Side-chain edits in a minibinder against a PqqA binding protein

The site on this PqqA binding protein from Gammaproteobacteria posed a mixed chemical problem. Nonpolar side chains lay among charged and polar groups, so a binder had to cover the former while leaving the latter with water or another suitable partner.

The target sequence was: MINQSVPPSLNAMFRLQWEQAQDCYVLLFPEGMVKLNGSAGEIMQLVDGINKVSDIINMLNKKFPDAGDLTDDVHEFLIAAYDKKWLYYE

The starting minibinder, 92 residues long, was: EPPKPISLEELEKKLEELRKEIEKEYGVKVEYKISKIKDEGGNITAYTFVVIIPDPNPEYLDIYHVLIYRVVDGKALLISKWRARLPKKYEQ

Predicted starting complex, target first:
Amino acid sequence: MINQSVPPSLNAMFRLQWEQAQDCYVLLFPEGMVKLNGSAGEIMQLVDGINKVSDIINMLNKKFPDAGDLTDDVHEFLIAAYDKKWLYYE
Amino acid sequence: EPPKPISLEELEKKLEELRKEIEKEYGVKVEYKISKIKDEGGNITAYTFVVIIPDPNPEYLDIYHVLIYRVVDGKALLISKWRARLPKKYEQ
Repeated sequence: MINQSVPPSLNAMFRLQWEQAQDCYVLLFPEGMVKLNGSAGEIMQLVDGINKVSDIINMLNKKFPDAGDLTDDVHEFLIAAYDKKWLYYE
Repeated sequence: EPPKPISLEELEKKLEELRKEIEKEYGVKVEYKISKIKDEGGNITAYTFVVIIPDPNPEYLDIYHVLIYRVVDGKALLISKWRARLPKKYEQ
């Protein structure tokens, strides 16, 4: 699922944290942890219950101007993250 | 100040002390769970400690206190702790 109108929020049971020793973001939750690749970390740090999906895409396109349009990549990631219950649309 | 690695024996004592502090703070007996996270070889890479308290606010299910320790050279390093309230609308 993806919702263009409602900003996504991190699931209350999850915590996004930078892990200096691993040089990456880690998603922490009561039953474990998941190491995020660079693109996943960049997207998830913008998931704050304020940025709409379009805002996230615009911010990433500005931050990575040489990567081309990131719309499909961000949509694909957010759909997968929603299915994993990492985030919700509130 | 960054936390220092502790032995697993010290970890067990620290978690029992924390559980008692939370019970005193909330005035109720608390449910808790300790989980061992293992890699594919069966080696423990992390411990999670979760205390679950019924939330008195009718809009929420539970209050969670979560601590996560990474295992480094046979010792436990606290890498995160937080408190979360699980909204009823997240019930699955």

All structures and effects on binding described here were computational predictions, not measurements. In the starting model, the binder laid a sheet across target Met13, Leu28, Phe29, Pro30 and Gly32, and its fourth strand made backbone hydrogen bonds to target Arg15 and Gln17. Each mutant of the binder was built from, and compared with, the best design so far, called the template.

The edit p.Ser80Asp was predicted to be very detrimental to binding. On the binder's fourth strand, Ser80 had hydrogen-bonded to target Gln17, whereas the mutant had no reliable placement on the target. A carboxylate is costly to remove from water and cannot donate a hydrogen bond as a hydroxyl does, which may explain the loss.

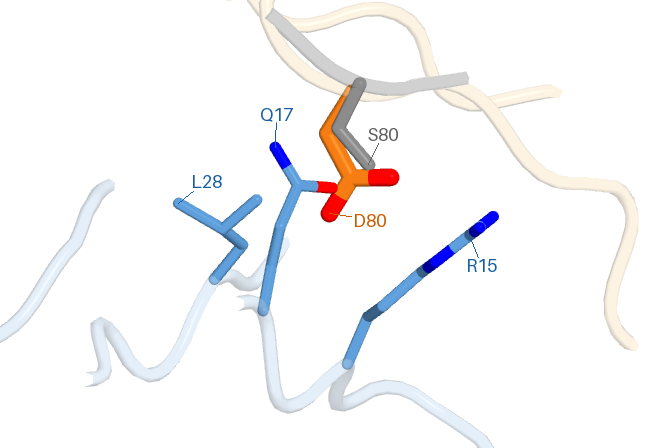
The p.Ser80Asp mutant is laid onto the template's pose, with the old side chain gray, the new one orange, and target Arg15, Gln17 and Leu28 blue. Dashes in these pictures mark polar contacts in a single prediction; a bond that most other predictions lack is treated as absent in the text.

The p.Ile37Lys mutant, modelled with the target, seemed a much weaker binder. Ile37, on the binder's first strand, had rested against target Gly32, and with lysine the docking became uncertain. Glycine lets a neighbour approach the backbone closely, an arrangement that probably suited a compact nonpolar group better than a long, charged one.

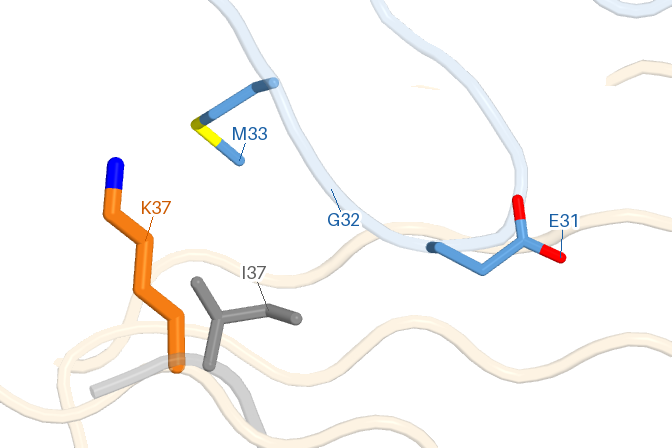
The p.Ile37Lys mutant is overlaid on the template's pose beside target Glu31, Gly32 and Met33.

The predicted grip of p.Arg70Asn was about as tight as before. Arg70, on the binder's third strand, had formed a salt bridge with target Glu19, while asparagine only grazed that residue and target Met33. The bridge apparently added little, as often happens when water competes for both charges. The template was kept.

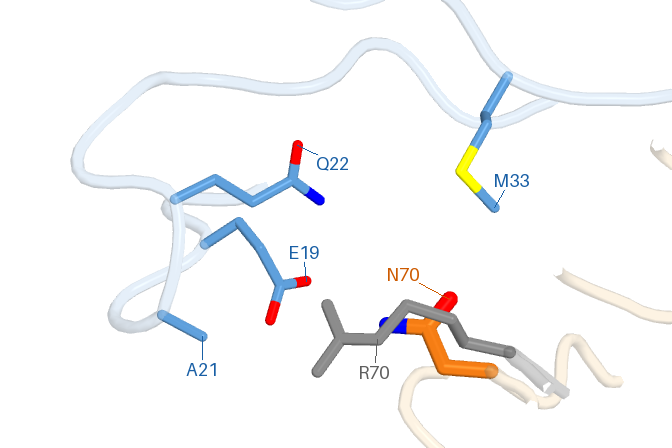
The edit p.Arg70Asn is shown with target Glu19, Ala21, Gln22 and Met33.

The p.Arg85Met mutant was expected to bind less tightly than the template. Arg85, on the binder's fourth strand, had merely brushed target Ala12, yet the mutant could not be placed with confidence. So faint a contact did not explain the decline.

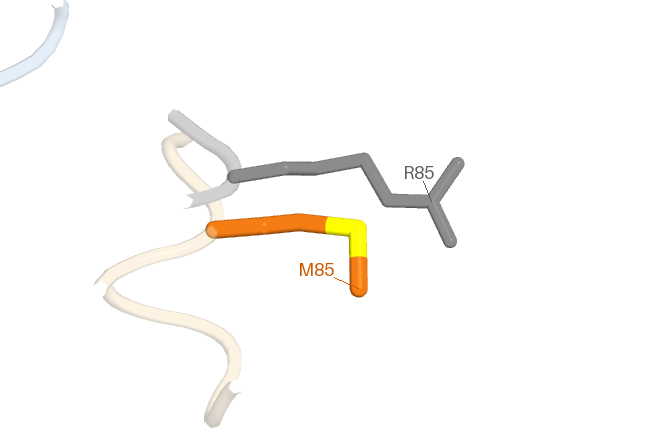
The edit p.Arg85Met is shown with no target residue close enough to draw.

With p.Ser80Asn and p.Ala84Gln together, computed binding fell sharply. In the template, Ser80 had bonded to target Gln17, and Ala84, further along the same binder strand, had lightly touched target Ala12 and Met13. No dependable complex emerged for the mutant. Both replacements were larger and might have crowded the strand, but their effects could not be separated.

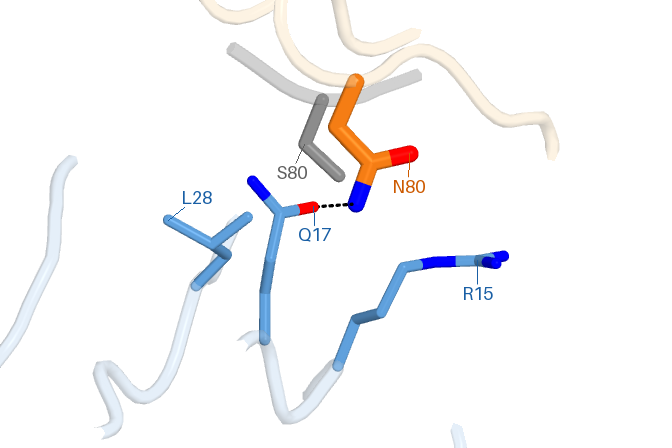
The edit p.Ser80Asn is shown with target Arg15, Gln17 and Leu28.

Checked in silico, p.Ser80Ile looked like a large downgrade. Isoleucine replaced the hydroxyl that had bonded to target Gln17 with branched hydrocarbon, and the binding geometry became unclear. Since charged and nonpolar replacements had each fared badly alone, the position probably needed a small, neutral hydrogen-bonding group.

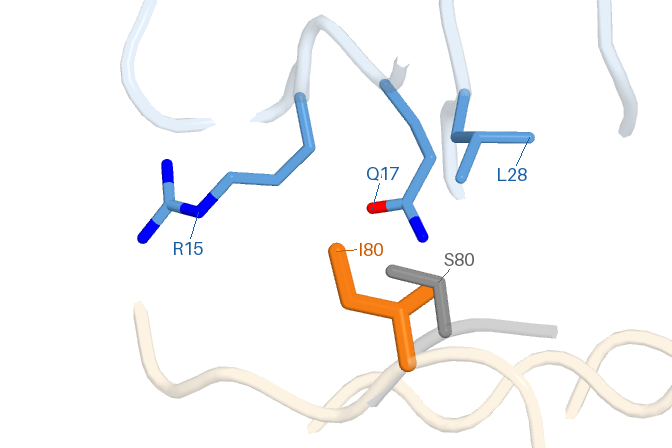
The edit p.Ser80Ile appears beside target Arg15, Gln17 and Leu28.

The pair p.Ser80Asp and p.Ala84Gly was predicted to harm binding severely. It altered the binder's partner for target Gln17 and its light contact with target Ala12 and Met13, leaving no trustworthy pose. Glycine can destabilize a strand, but the aspartate alone had already caused a large loss, so the cost of glycine remained unknown.

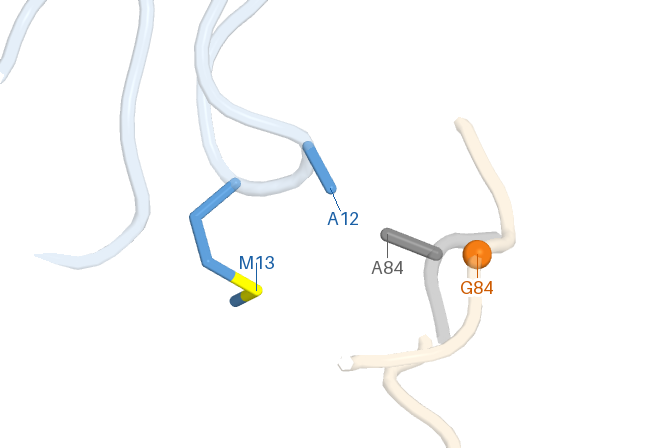
The edit p.Ala84Gly is shown near target Ala12 and Met13, with the mutant laid onto the template's pose.

Modelled in complex with the target, p.Lys33Arg seemed a much stronger binder. Lys33, on the binder's first strand, had made no lasting target contact, whereas arginine formed a salt bridge with target Glu31. Its longer side chain ends in a flat guanidinium group that can engage both carboxylate oxygens, which may have helped seat the sheet. Contacts also appeared elsewhere: binder Trp82 hydrogen-bonded to the backbone of target Met13, and binder Pro87 and Tyr90 settled against target Ala12 and Asn11, respectively. This mutant replaced the starting design as the template.

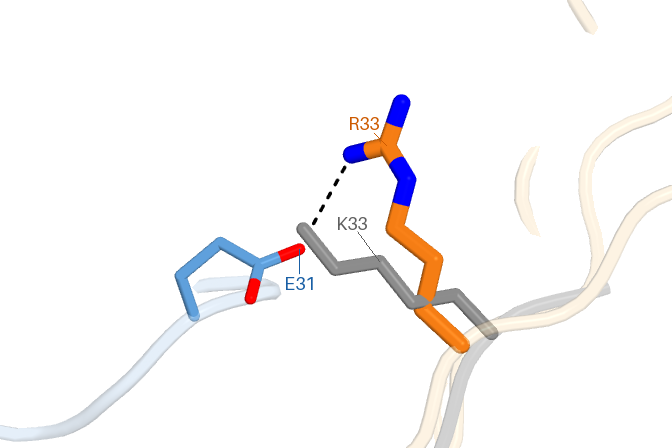
The edit p.Lys33Arg is shown with target Glu31.

The computed grip of p.Leu86Lys was essentially no tighter or looser than before. Leucine on the binder's fourth strand had lain against target Met13, and lysine did likewise, presumably using the hydrocarbon stem beneath its charged tip. The edit was not retained.

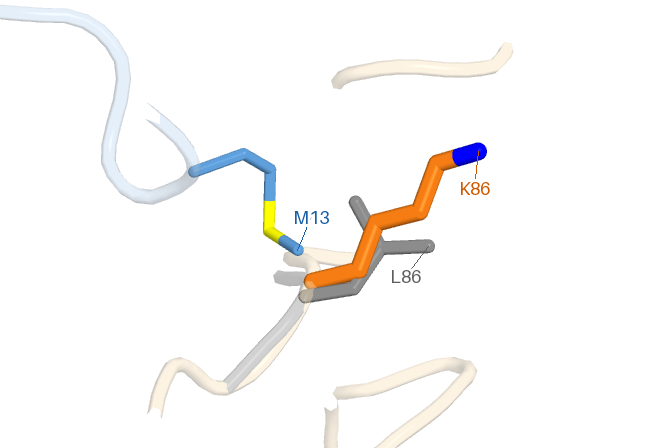
The edit p.Leu86Lys appears beside target Met13.

The p.Leu67Tyr mutant was expected to bind about as well as the template. Neither side chain at this third-strand position held a steady contact with the target. Side chains alternate faces along a strand, and binder Val66 and Ile68 faced the target, so this one probably pointed away. Ile68 lost its contact with target Leu28 at no evident cost, and the template stayed unchanged.

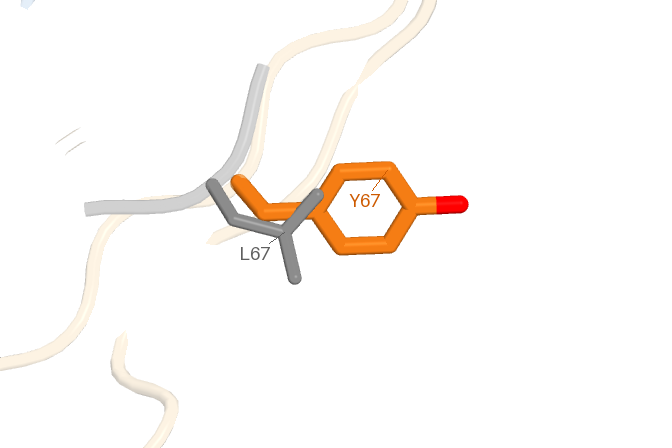
The edit p.Leu67Tyr is shown with no target residue within drawing range.

With p.Ile37Tyr, predicted binding dropped steeply. In the current template, Ile37 had fitted against target Gly32 and Met33, but the mutant found no convincing position. Tyrosine and lysine differ chemically, yet both reach further than isoleucine, suggesting that limited room contributed to both losses.

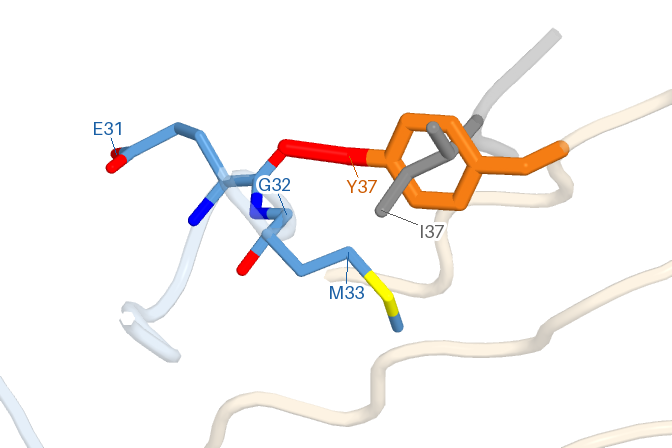
The edit p.Ile37Tyr is shown with target Glu31, Gly32 and Met33.

Assessed computationally, p.Ile79Glu with p.Leu86Pro looked like a major downgrade. On the binder's fourth strand, Glu79 kept the backbone hydrogen bond to target Gln17 and leaned on target Leu28, but brought a negative charge close to target Glu19. Binder Pro86 still touched target Met13. However, binder Trp82 and Tyr90 lost their hydrogen bonds to the backbones of target Met13 and Ala12, respectively, and binder Pro87 lost its packing against that alanine. Charge repulsion, distortion of the strand by proline, or both could have been responsible.

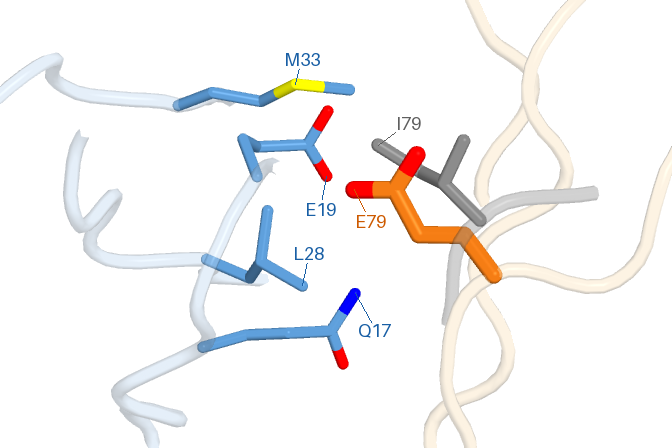
The edit p.Ile79Glu is shown with target Gln17, Glu19, Leu28 and Met33.

The edit p.Trp82Asn was predicted to be highly detrimental relative to the template. This fourth-strand tryptophan had covered target Arg15, Leu28 and Phe29 while hydrogen-bonding to the backbone of target Met13. With asparagine, the model gave no secure arrangement. A small amide can donate a hydrogen bond, but it probably could not replace the broad surface of the indole ring.

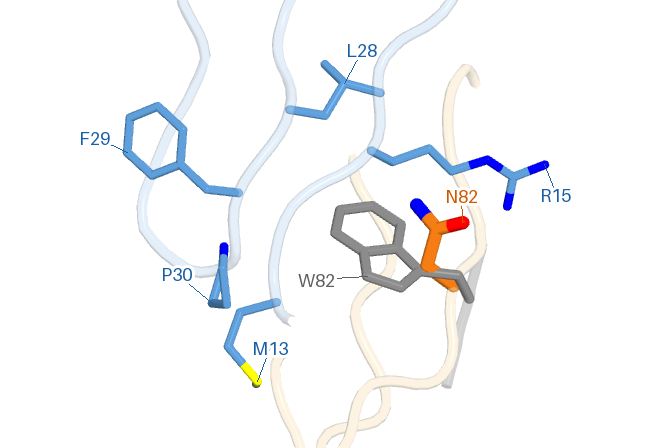
The p.Trp82Asn mutant is overlaid on the template's pose among target Met13, Arg15, Leu28, Phe29 and Pro30.

The mutant combining p.Leu67Tyr and p.Leu86Tyr seemed, as modelled, a stronger binder. Binder Tyr67 again made no steady target contact, while Tyr86 took over leucine's contact with target Met13. Aromatic rings often associate favorably with methionine, and p.Leu67Tyr alone had been neutral, so Tyr86 was the likelier source of the gain, although it was not tested separately. Both edits joined Arg33 in the new template.

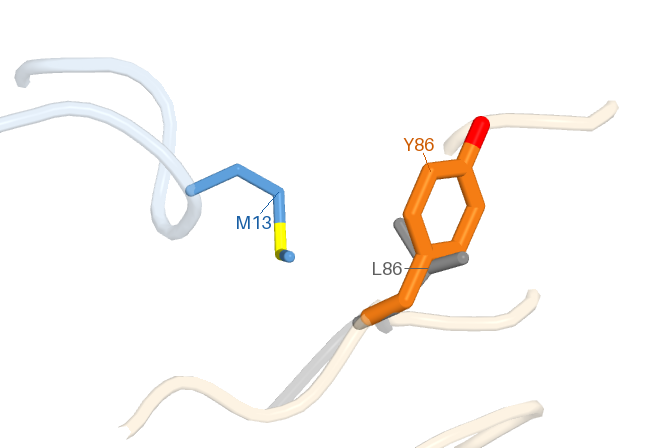
The edit p.Leu86Tyr is shown with target Met13.

The predicted grip of p.Tyr64Glu was far looser than before. Tyr64, on the binder's third strand, had spanned target Met13 and Pro30, and the mutant lacked a well-defined pose. Glutamate probably both removed the ring's packing surface and placed a charge against nonpolar residues that could not compensate for it.

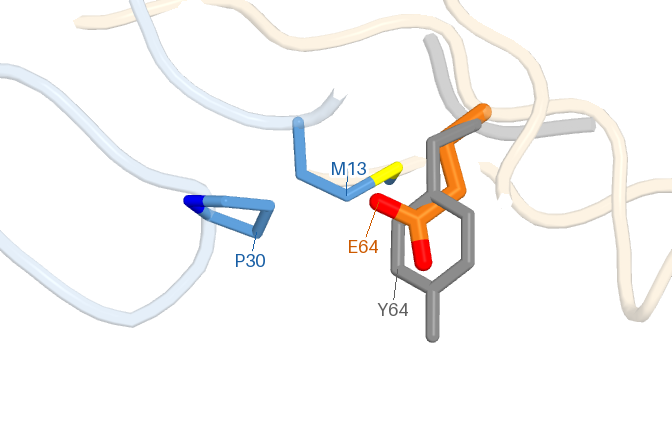
The p.Tyr64Glu mutant is laid onto the template's pose near target Met13 and Pro30.

The p.Ile79Tyr mutant was expected to bind about as tightly as the template. Binder Ile79 had contributed a backbone hydrogen bond to target Gln17, whereas tyrosine hydrogen-bonded to target Glu19 and lay against both it and target Leu28. The position apparently had room for a large neutral side chain, but the new contacts brought no net gain, and the edit was not kept.

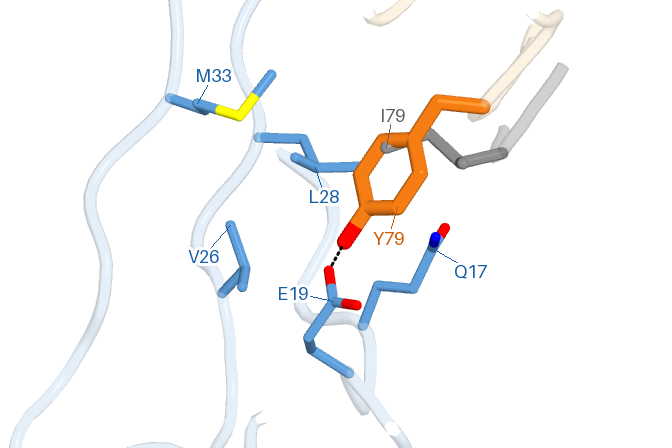
The edit p.Ile79Tyr is shown with target Gln17, Glu19, Val26, Leu28 and Met33.

The best design overall carried p.Lys33Arg, p.Leu67Tyr and p.Leu86Tyr. Its interface was modelled with confidence, and it was predicted to bind far better than the start.

Its sequence was: EPPKPISLEELEKKLEELRKEIEKEYGVKVEYRISKIKDEGGNITAYTFVVIIPDPNPEYLDIYHVYIYRVVDGKALLISKWRARYPKKYEQ

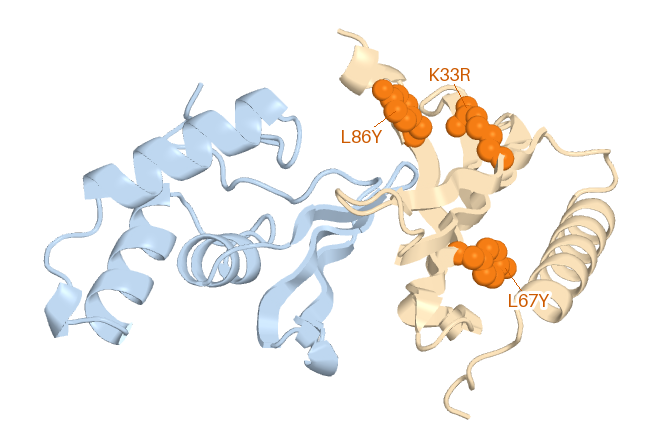
The whole final complex is shown with the target pale blue, the binder pale orange, and the side chains that differ from the start as orange spheres.

Taken together, the predictions favored aromatic binder residues over the target's nonpolar patch: Trp82 against target Arg15, Leu28 and Phe29, Tyr64 against target Met13 and Pro30, and probably Tyr86 beside that same methionine. They also favored arginine at binder position 33 to pair with target Glu31, a compact nonpolar residue at 37 over target Gly32, and serine at 80 for target Gln17. Binder Arg85 was worth keeping for unclear reasons, whereas the salt bridge from binder Arg70 seemed dispensable. The changes to avoid were longer side chains at binder position 37, bulk or charge at 80, and small polar or acidic replacements for the rings at 82 and 64, along with the combination of an acid at 79 and proline at 86.